Q: How does a nanobody hold a patch that is mostly greasy, yet includes a strand whose backbone can still hydrogen-bond? Bury too little oil and the grip is weak; leave a polar group unpaired and burial costs more than it returns. The target is a carboxypeptidase from Pentapetalae, possibly only one domain of it. Both chains are numbered sequentially as shown.
Target: MSVLIGELVKSGIRVLIYSGDQDSIIPLTSTQTLVNGLAEDLGLQTNVPYRVWFEEKQVAGWTQAYSDALSYATVRGAGHEAPISQPERSLLLFTSFLTGMPLPKA
Starting nanobody: QVQLQESGGGLVQAGGSLRLTCALSERSDNLYRMGWFRQPPGKEREFVASLNVNDGTTHYTDSVKGRFTISRDNAENTLYLQMNSLKTEDTAVYYCAAEVIYRGDITLLIPYWGQGTQVTVSS

Backbone model:
């Protein structure tokens, strides 16, 4: 998986990786560790430091981004299937990621 | 690889209607969400409407609610935007977008965009 993501990023494709914080199948910490290692292997610099993001003034998760190429976000209240368990927060990921706008800070 | 092709744009008078079509080049079991965005002259690209592929739930930006309808034909692998009661401020290049999700040890989102179709609403 990390080799495929690395090749996508090197080819100029923007990639978002997300984790639901209620995901009992894939632990959130495993995904975060993989993303951090991938960013290091690719020599990417952090351009959005690890911070919370919001949906309608509620904490919706955490996010970090590297060199406009690799983005990571957690989705609070989401399981393995974030579009099913948290559709409103997943919509915000969709619109923000596609338009290039940062996830809300407040 | 998913490719998107918009059609149905053109010149229309205010109060008129247009139907935009977005054809996807191939089916994807990993298609999660589709939507329409637009770029008015001199402005940044903005969200118009979205459709959740799993449950059919739709969302609209406030300025188009009640006038625009997003829909999908699963058999034809096609997304539509029905635009009624068009206003001059609806003038923009309209883009179809899709979000493909790969799930496994991690969840990966890859965005795809169409080339855009011009909609011009004259007074």
């Amino acid at each position: 998986m990390s080799v495929l993501i690395g090749e996508l990023v090197k080819s100029g494709i923007r990639v978002l990786i997300y984790s639901g914080d209620q995901d009992s199948i894939i632990p959130l910490t495993s995904t975060q560790t993989l993303v951090n290692g991938l960013a290091e292997d690719l020599g990417l610099q952090t351009n959005v430091p690890y911070r919370v993001w919001f949906e309608e003034k509620q904490v919706a998760g955490w996010t970090q981004a590297y060199s406009d190429a690799l983005s990571y976000a957690t989705v609070r209240g989401a399981g393995h299937e974030a579009p099913i368990s948290q559709p409103e927060r997943s919509l915000l990921l969709f619109t923000s990621f596609l338009t290039g706008m940062p996830l809300p800070k407040a | 690889q998913v490719q998107l092709q918009e059609s149905g744009g053109g010149l229309v008078q205010a109060g008129g209607s247009l139907r935009l079509t977005c054809a996807l080049s191939e089916r994807s079991d990993n298609l999660y969400r589709m939507g329409w965005f637009r770029q008015p002259p001199g402005k940044e690209r903005e969200f118009v409407a979205s459709l959740n592929v799993n449950d059919g739930t739709t969302h609209y930006t406030d300025s188009v609610k009640g006038r625009f309808t997003i829909s999908r034909d699963n058999a034809e692998n096609t997304l539509y935007l029905q635009m009624n009661s068009l206003k001059t401020e609806d003038t923009a290049v309209y883009y179809c977008a899709a979000e493909v999700i790969y799930r496994g040890d991690i969840t990966l989102l890859i965005p795809y965009w169409g080339q855009g179709t011009q909609v011009t609403v004259s007074s």

A: At this site the target offers L4, I5 and L8 from one helix, F94, F97 and L98 from another, and the strand V15 to Y18 between them. The binder's long CDR3 does most of the work: the backbones of T107 and L109 hydrogen-bond with those of the target's Y18 and L16, while I106, L108 and I110 pack on greasy side chains. Nothing here is measured in a lab; the structures are predicted, and each effect is called from a structure prediction model's score for the interface.

Q: Start with I110, in CDR3, which packs on the target's L8. If I110->L were adopted, would it be worth keeping for binding purposes?

A: Not especially; predicted binding barely changes, so the starting design remains the current lead. L110 still packs on L8 and adds V15, and F47 gains L91. The likely reason is that one greasy side chain has replaced another of the same size.

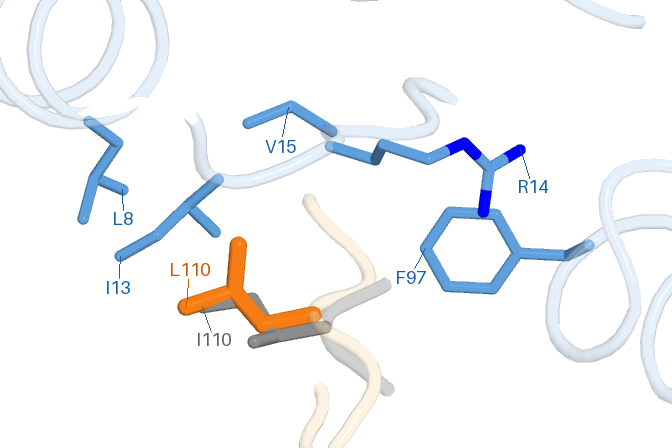
I110->L near the target's L8 and V15, with the old side chain in gray, the new one in orange and the target's residues in blue. Each close-up shows one of several predicted models, with close polar atoms joined by dashes; only those that persist from model to model count as bonds in the text.

Q: Y32, in CDR1, packs on the target's P83. Is Y32->K expected to increase the affinity of the binder for the target?

A: Yes, a plain increase is predicted, and K32 is carried forward in the current lead. The lysine forms a salt bridge with the target's E81 in place of the P83 contact. Opposite charges probably help here, though other contacts move too: N54 gains I84, Y102 gains L4, and L109 trades Y18 for F94.

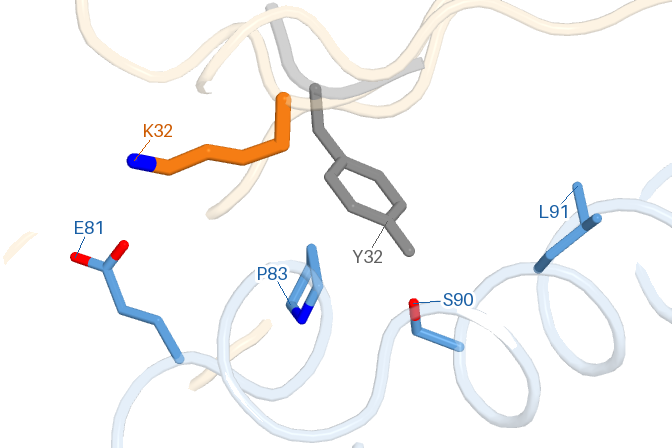
Y32->K beside the target's E81 and P83.

Q: T107, in CDR3, packs on the target's Y18 and pairs with it backbone to backbone. True or false: the T107->R variant would outperform the current lead in binding the target.

A: False; the two are predicted to tie, and T107 stays. R107 keeps the Y18 contacts and adds packing and hydrogen bonds to H80, while Y102 loses M1. A plausible reading is that these polar contacts at H80 add little net binding.

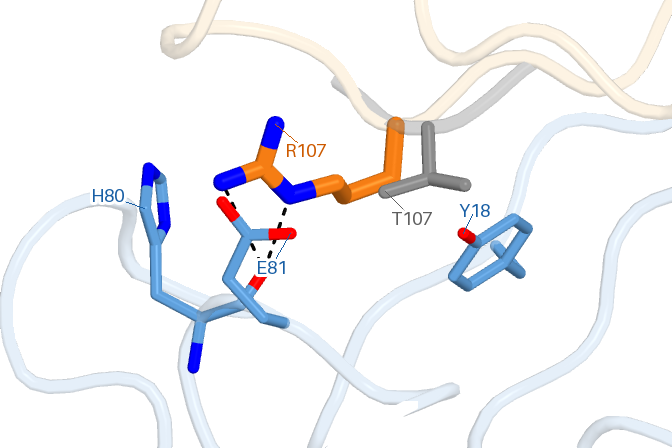
T107->R near the target's Y18 and H80.

Q: Now three CDR3 substitutions together, I101->L/G104->F/L109->I. I101 packs on the target's P83, G104 lies close to I26 and H80 with little real contact, and L109 pairs with the backbone of L16 while packing on L16, F94, F97 and L98. Choose one label: beneficial, detrimental, or neutral.

A: Neutral, by prediction, so the current lead is unchanged. L101 loses its steady contact, F104 gains a backbone hydrogen bond to H80, and I109 keeps its pairing and adds Y18 and L93. Elsewhere L108 drops V15 and P111 drops F97. Gains and losses may cancel, but the variant can't show what each substitution does alone.

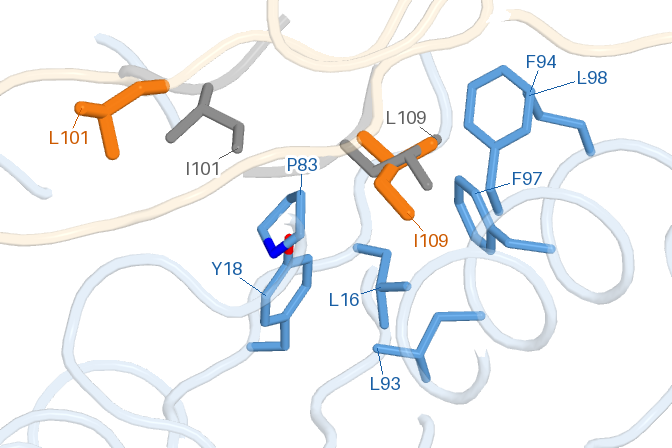
I101->L and L109->I near the target's P83, L16, F94 and F97.

Q: E99, in CDR3, hydrogen-bonds to the target's Y18 and packs on F94. If E99->L were adopted, would it be worth keeping for binding purposes?

A: No, predicted binding declines with it, and E99 stays. The model doesn't settle on a trustworthy placement for this variant, so there are no new contacts to read. One inference is that leucine, being nonpolar, cannot replace the hydrogen bond to Y18 in this context.

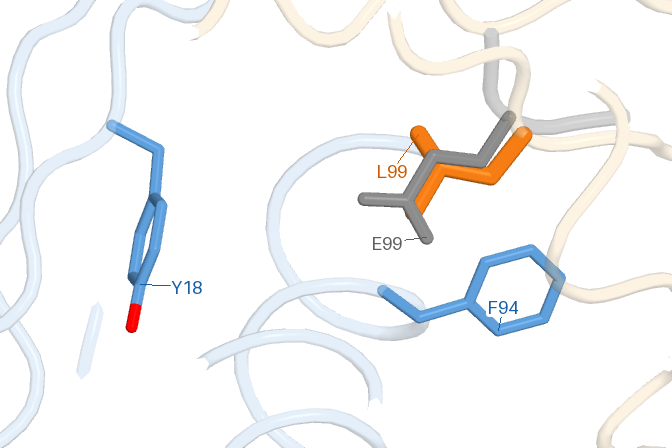
E99->L near the target's Y18 and F94.

Q: S50, in CDR2, sits near the target's L91 and F94 without really engaging them. Is S50->K expected to increase the affinity of the binder for the target?

A: No; a decrease is predicted, and S50 stays. K50 does pack on L91 and F94, and R103 gains a salt bridge with E81. But R33 loses its packing on L91 and swaps its hydrogen bond to the backbone of P87 for one to S90's, while N54 loses I84. A charged side chain probably suits these greasy neighbors poorly.

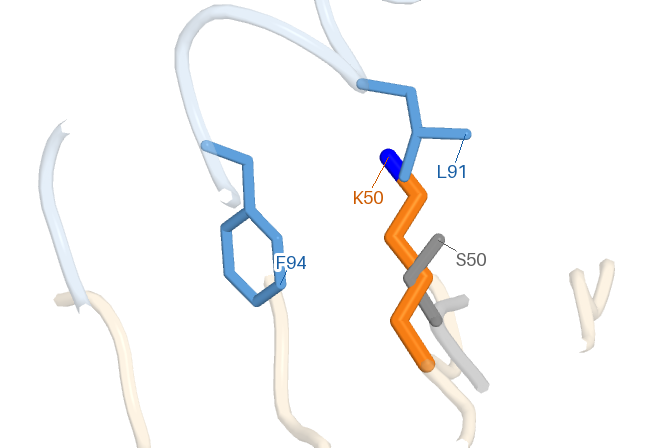
S50->K against the target's L91 and F94.

Q: The next set is R33->I/L109->M/P111->I. R33, in CDR1, hydrogen-bonds to S90 and to the backbone of P87, and packs on L91 and F94. L109 has its L16 pairing and packs on L16, F94, F97 and L98. P111, late in CDR3, packs on R14, F97 and L98. True or false: this variant would outperform the current lead in binding the target.

A: False; it is predicted to underperform by a wide margin, so all three residues stay. No reliable pose emerges, and the new contacts can't be read. Isoleucine cannot make arginine's hydrogen bonds, which may contribute, but the blame can't be divided among three substitutions.

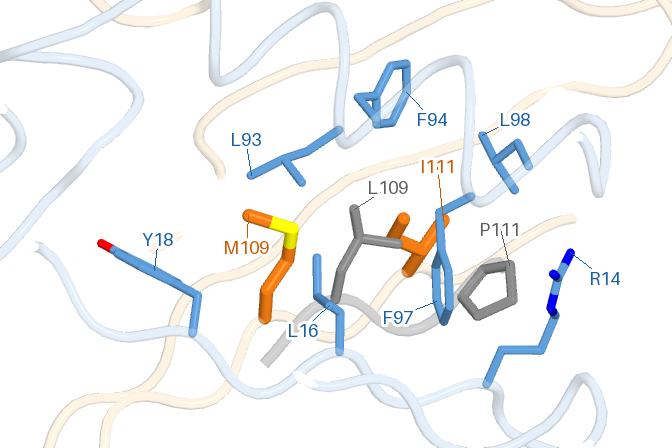
L109->M and P111->I near the target's R14, L16, F94, F97 and L98.

Q: N54, in CDR2, packs on the target's I84. Choose one label for N54->H: beneficial, detrimental, or neutral.

A: Neutral, as predicted, and N54 stays in the current lead. H54 packs on the same I84 and nothing else shifts. Exchanging one polar side chain for another probably matters little at this single contact.

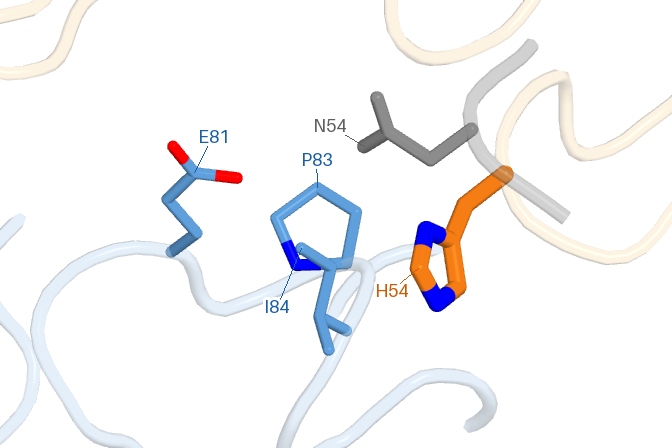
N54->H beside the target's I84.

Q: Take R33 by itself, with its hydrogen bonds to S90 and the backbone of P87 and its packing on L91 and F94. If R33->V were adopted, would it be worth keeping for binding purposes?

A: No, predicted binding falls sharply with it, so R33 stays. Again the model finds no dependable pose. Valine is shorter and nonpolar, so it cannot supply the arginine's hydrogen bonds, which is the likeliest reason.

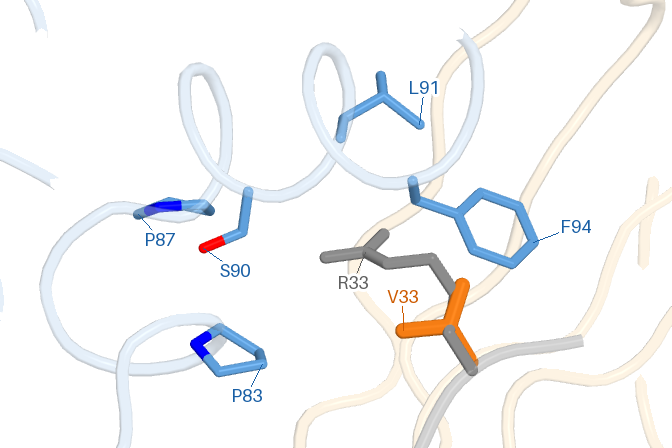
R33->V near the target's P87, S90, L91 and F94.

Q: G104, in CDR3, has only marginal contact with the target's I26 and H80. Is G104->L expected to increase the affinity of the binder for the target?

A: No; no real change is expected, and G104 stays. L104 packs on M1 and K32 gains P83, but Y102 loses L4, L109 loses F94 and P111 loses R14. The added greasy contact is probably offset by those losses.

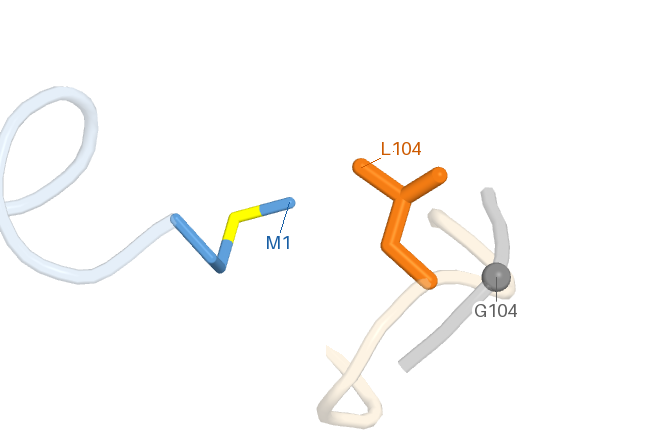
G104->L against the target's M1.

Q: Consider G35->L/E99->L/T107->R. G35, in CDR1, hardly meets the target's F94; E99 hydrogen-bonds to Y18 and packs on F94; T107 pairs with the backbone of Y18 and packs on it. True or false: this variant would outperform the current lead in binding the target.

A: True; it is predicted to outperform it by a large margin, and all three substitutions are carried forward. The pose shifts. L35 packs on L98, L99 on F94, F97 and L98, and R107 keeps its backbone pairing while packing on I26 and T31 and hydrogen-bonding to T31. The shift costs K32 its salt bridge with E81 and R33 its hydrogen bonds. More greasy burial is a reasonable explanation, but only for the set: E99->L alone is predicted to be worse and T107->R alone neutral, both in the earlier pose, and G35->L is untested alone.

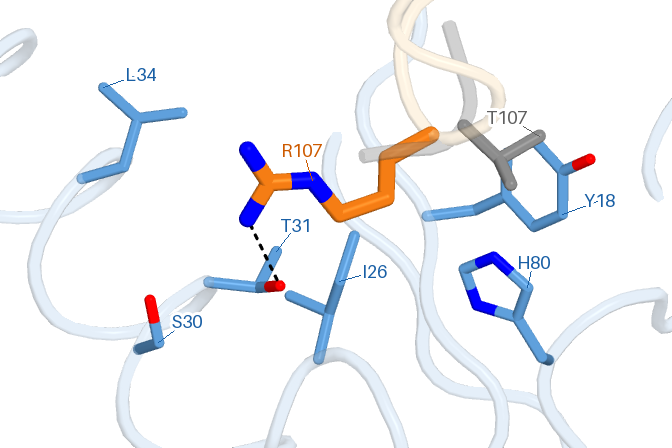
T107->R near the target's I26, T31 and Y18.

Q: In this current lead L108, in CDR3, packs on the target's M1, I5 and I17. Choose one label for L108->W: beneficial, detrimental, or neutral.

A: Detrimental, by prediction, so L108 stays. W108 loses M1 but packs on I5, V15, I17 and L34, and I106 gains E81. The contact list alone doesn't explain the decline; the tryptophan may simply be too bulky for this spot.

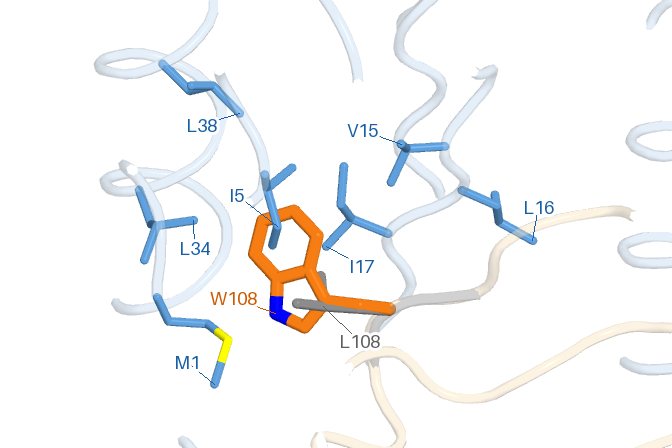
L108->W among the target's I5, V15, I17 and L34.

Q: What of L35->T/L108->M/L109->M? L35 packs on the target's L98, L108 on M1, I5 and I17, and L109 on L16, Y18 and F94 while pairing with the backbone of L16. If this variant were adopted, would it be worth keeping for binding purposes?

A: No, predicted binding drops heavily with it, and the three leucines stay. T35 hardly reaches L98 and M108 keeps only I5, whereas M109 holds all its contacts. F47 also loses L91, and I106 loses H80. Lost greasy packing is the likely cause, though the substitutions can't be separated.

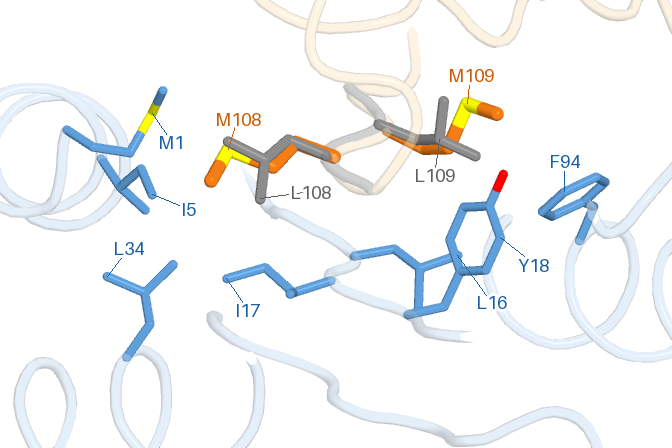
L108->M and L109->M near the target's M1, I5, L16, I17 and F94.

Q: S50 now has just a light touch on the target's L91. Is S50->W expected to increase the affinity of the binder for the target?

A: No; a large decrease is predicted, and S50 stays. W50 packs on L91 and F94, but R33 exchanges F94 for P83 and A97 loses L98. The big aromatic side chain probably displaces neighbors whose contacts matter more.

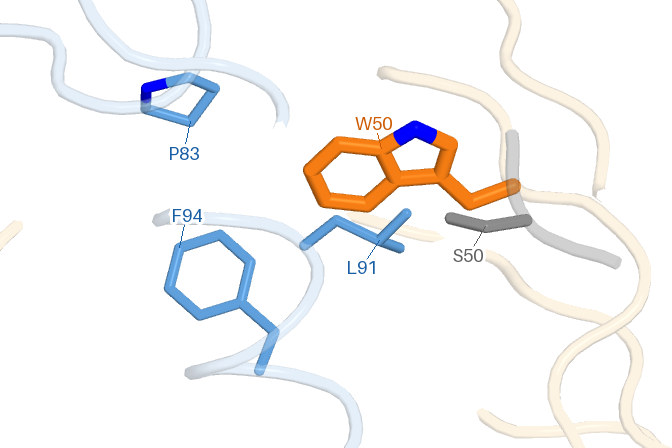
S50->W against the target's L91 and F94.

Q: L35 packs on the target's L98. True or false: the L35->R variant would outperform the current lead in binding the target.

A: False; it is predicted to fall far short, and L35 stays. The model gives no pose that can be trusted. The likely problem is a positive charge placed where a greasy side chain met another.

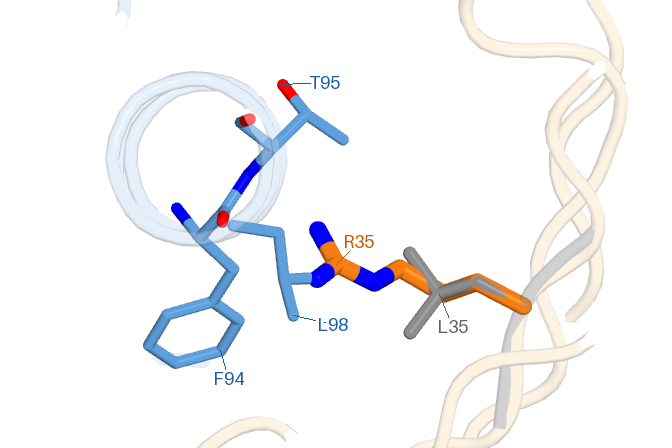
L35->R near the target's F94, T95 and L98, with the variant laid onto the earlier design's pose.

Q: Return to L108 and its packing on the target's M1, I5 and I17. Choose one label for L108->V: beneficial, detrimental, or neutral.

A: Beneficial, by prediction, and V108 is carried forward into the current lead. It keeps I5 and I17 and gives up M1. Since a contact is lost, the list doesn't account for the gain; a smaller greasy side chain may fit better here.

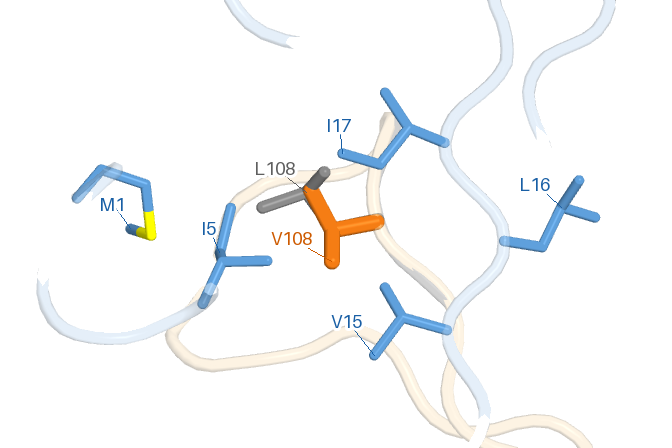
L108->V beside the target's I5 and I17.

Q: D105, in CDR3, only grazes the target's M1. If D105->Q were adopted, would it be worth keeping for binding purposes?

A: No, predicted binding declines severely with it, so D105 stays. Q105 only grazes I26. R103 gains a salt bridge with E81 and I106 gains M1 and T31, while K32 loses P83, R33 loses F94 and L99 loses F97. These changes don't clearly explain so large a drop. The substitution removes a negative charge, which may matter indirectly.

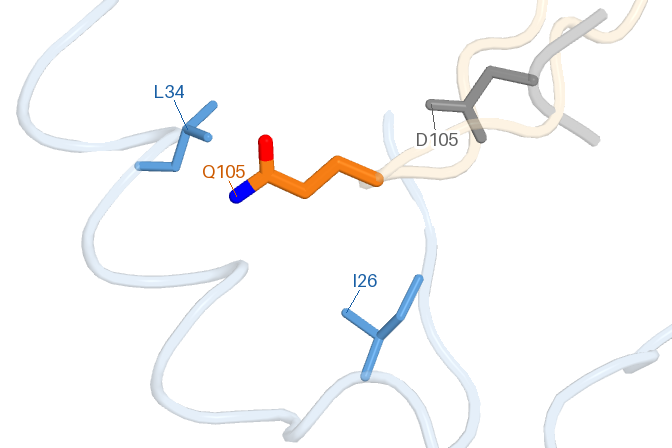
D105->Q near the target's I26 and L34, with the old binder laid onto the new pose.

Q: L109 pairs with the backbone of the target's L16 and packs on L16, Y18 and F94. Is L109->V expected to increase the affinity of the binder for the target?

A: No; a decrease is predicted, and L109 stays. V109 keeps the pairing but trades F94 for F97. R103 gains E81, I101 gains F94 and I106 gains M1, while K32 loses P83, L99 loses F97 and Y102 loses I5. Valine's smaller greasy surface may be part of the reason, but the mixed contacts leave it uncertain.

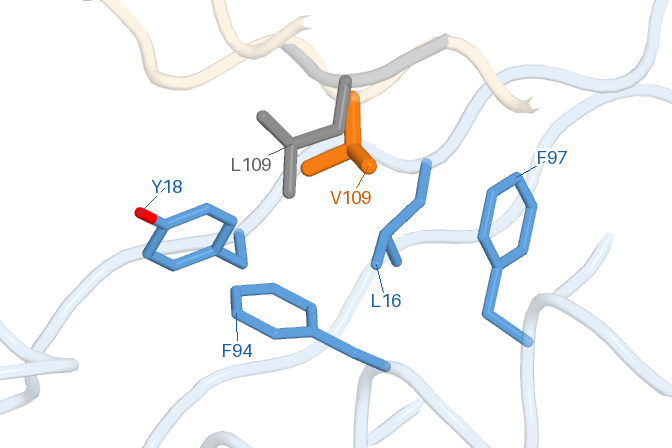
L109->V near the target's L16, Y18, F94 and F97.

Q: Consider three CDR3 substitutions, A98->V/L99->A/Y102->V. The binder's A98 scarcely meets the target's L98, L99 packs on F94, F97 and L98, and Y102 packs on M1, L4, I5 and L8. True or false: this variant would outperform the current lead in binding the target.

A: False; it is predicted to underperform badly, and none of the three is kept. V98 still scarcely meets L98, A99 has no steady contact, and V102 keeps only L4. R107 gains Y18, H80 and a salt bridge with E81, but K32 loses P83, A97 loses L98 and I106 loses its backbone hydrogen bond to Y18. Shrinking two greasy contacts is the probable cause, with no way to apportion it.

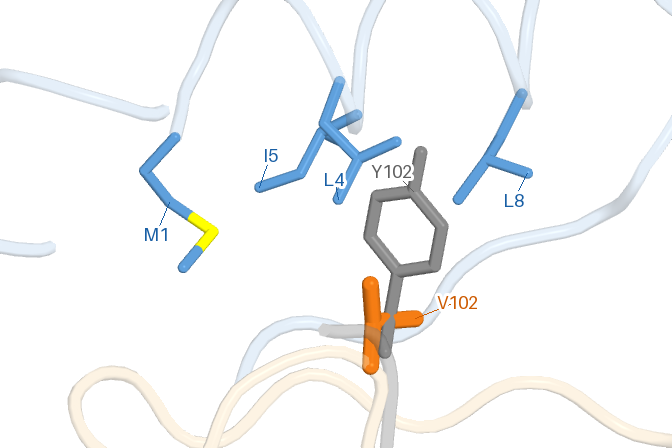
Y102->V near the target's M1, L4, I5 and L8.

Q: Which design stands at the end, and what does this target want from a binder?

A: The overall best is the lead carrying Y32->K, G35->L, E99->L, T107->R and L108->V, predicted to be far better than the start.
Final nanobody: QVQLQESGGGLVQAGGSLRLTCALSERSDNLKRMLWFRQPPGKEREFVASLNVNDGTTHYTDSVKGRFTISRDNAENTLYLQMNSLKTEDTAVYYCAALVIYRGDIRVLIPYWGQGTQVTVSS

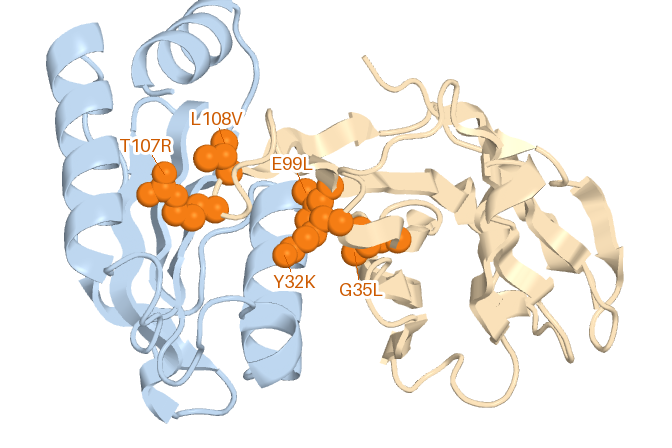
The whole final complex, with the target in pale blue, the binder in pale orange and the side chains that differ from the start as orange spheres.

Q: And the lessons, position by position?

A: The predictions favor greasy side chains facing the target's two helices. Leucine at 35 meets L98, and leucine at 99 meets F94, F97 and L98, though 99 gains only alongside the changes at 35 and 107. Y102 covers M1, L4, I5 and L8, and is best left large. Against the strand, 109 favors leucine, with its backbone paired to L16; 108 favors a compact valine over leucine or tryptophan; 110 accepts leucine or isoleucine.

Polar groups belong at particular places. Lysine at 32 is favored over tyrosine, first meeting E81 and, in the final pose, Y18 and P83. Arginine at 107 reaches T31, but its benefit appears only in company. R33 is best kept: valine there is predicted to be very costly, although that was tested before the pose shifted and R33 now mainly packs on F94. D105 is also best kept, for reasons the contacts don't reveal.

What to avoid is a charge at 35, or lysine or tryptophan at 50, where serine is favored even though the larger side chains touch more of the target. More contact is not automatically better here. Positions 54 and 104 look tolerant, so they offer little leverage in the substitutions tried.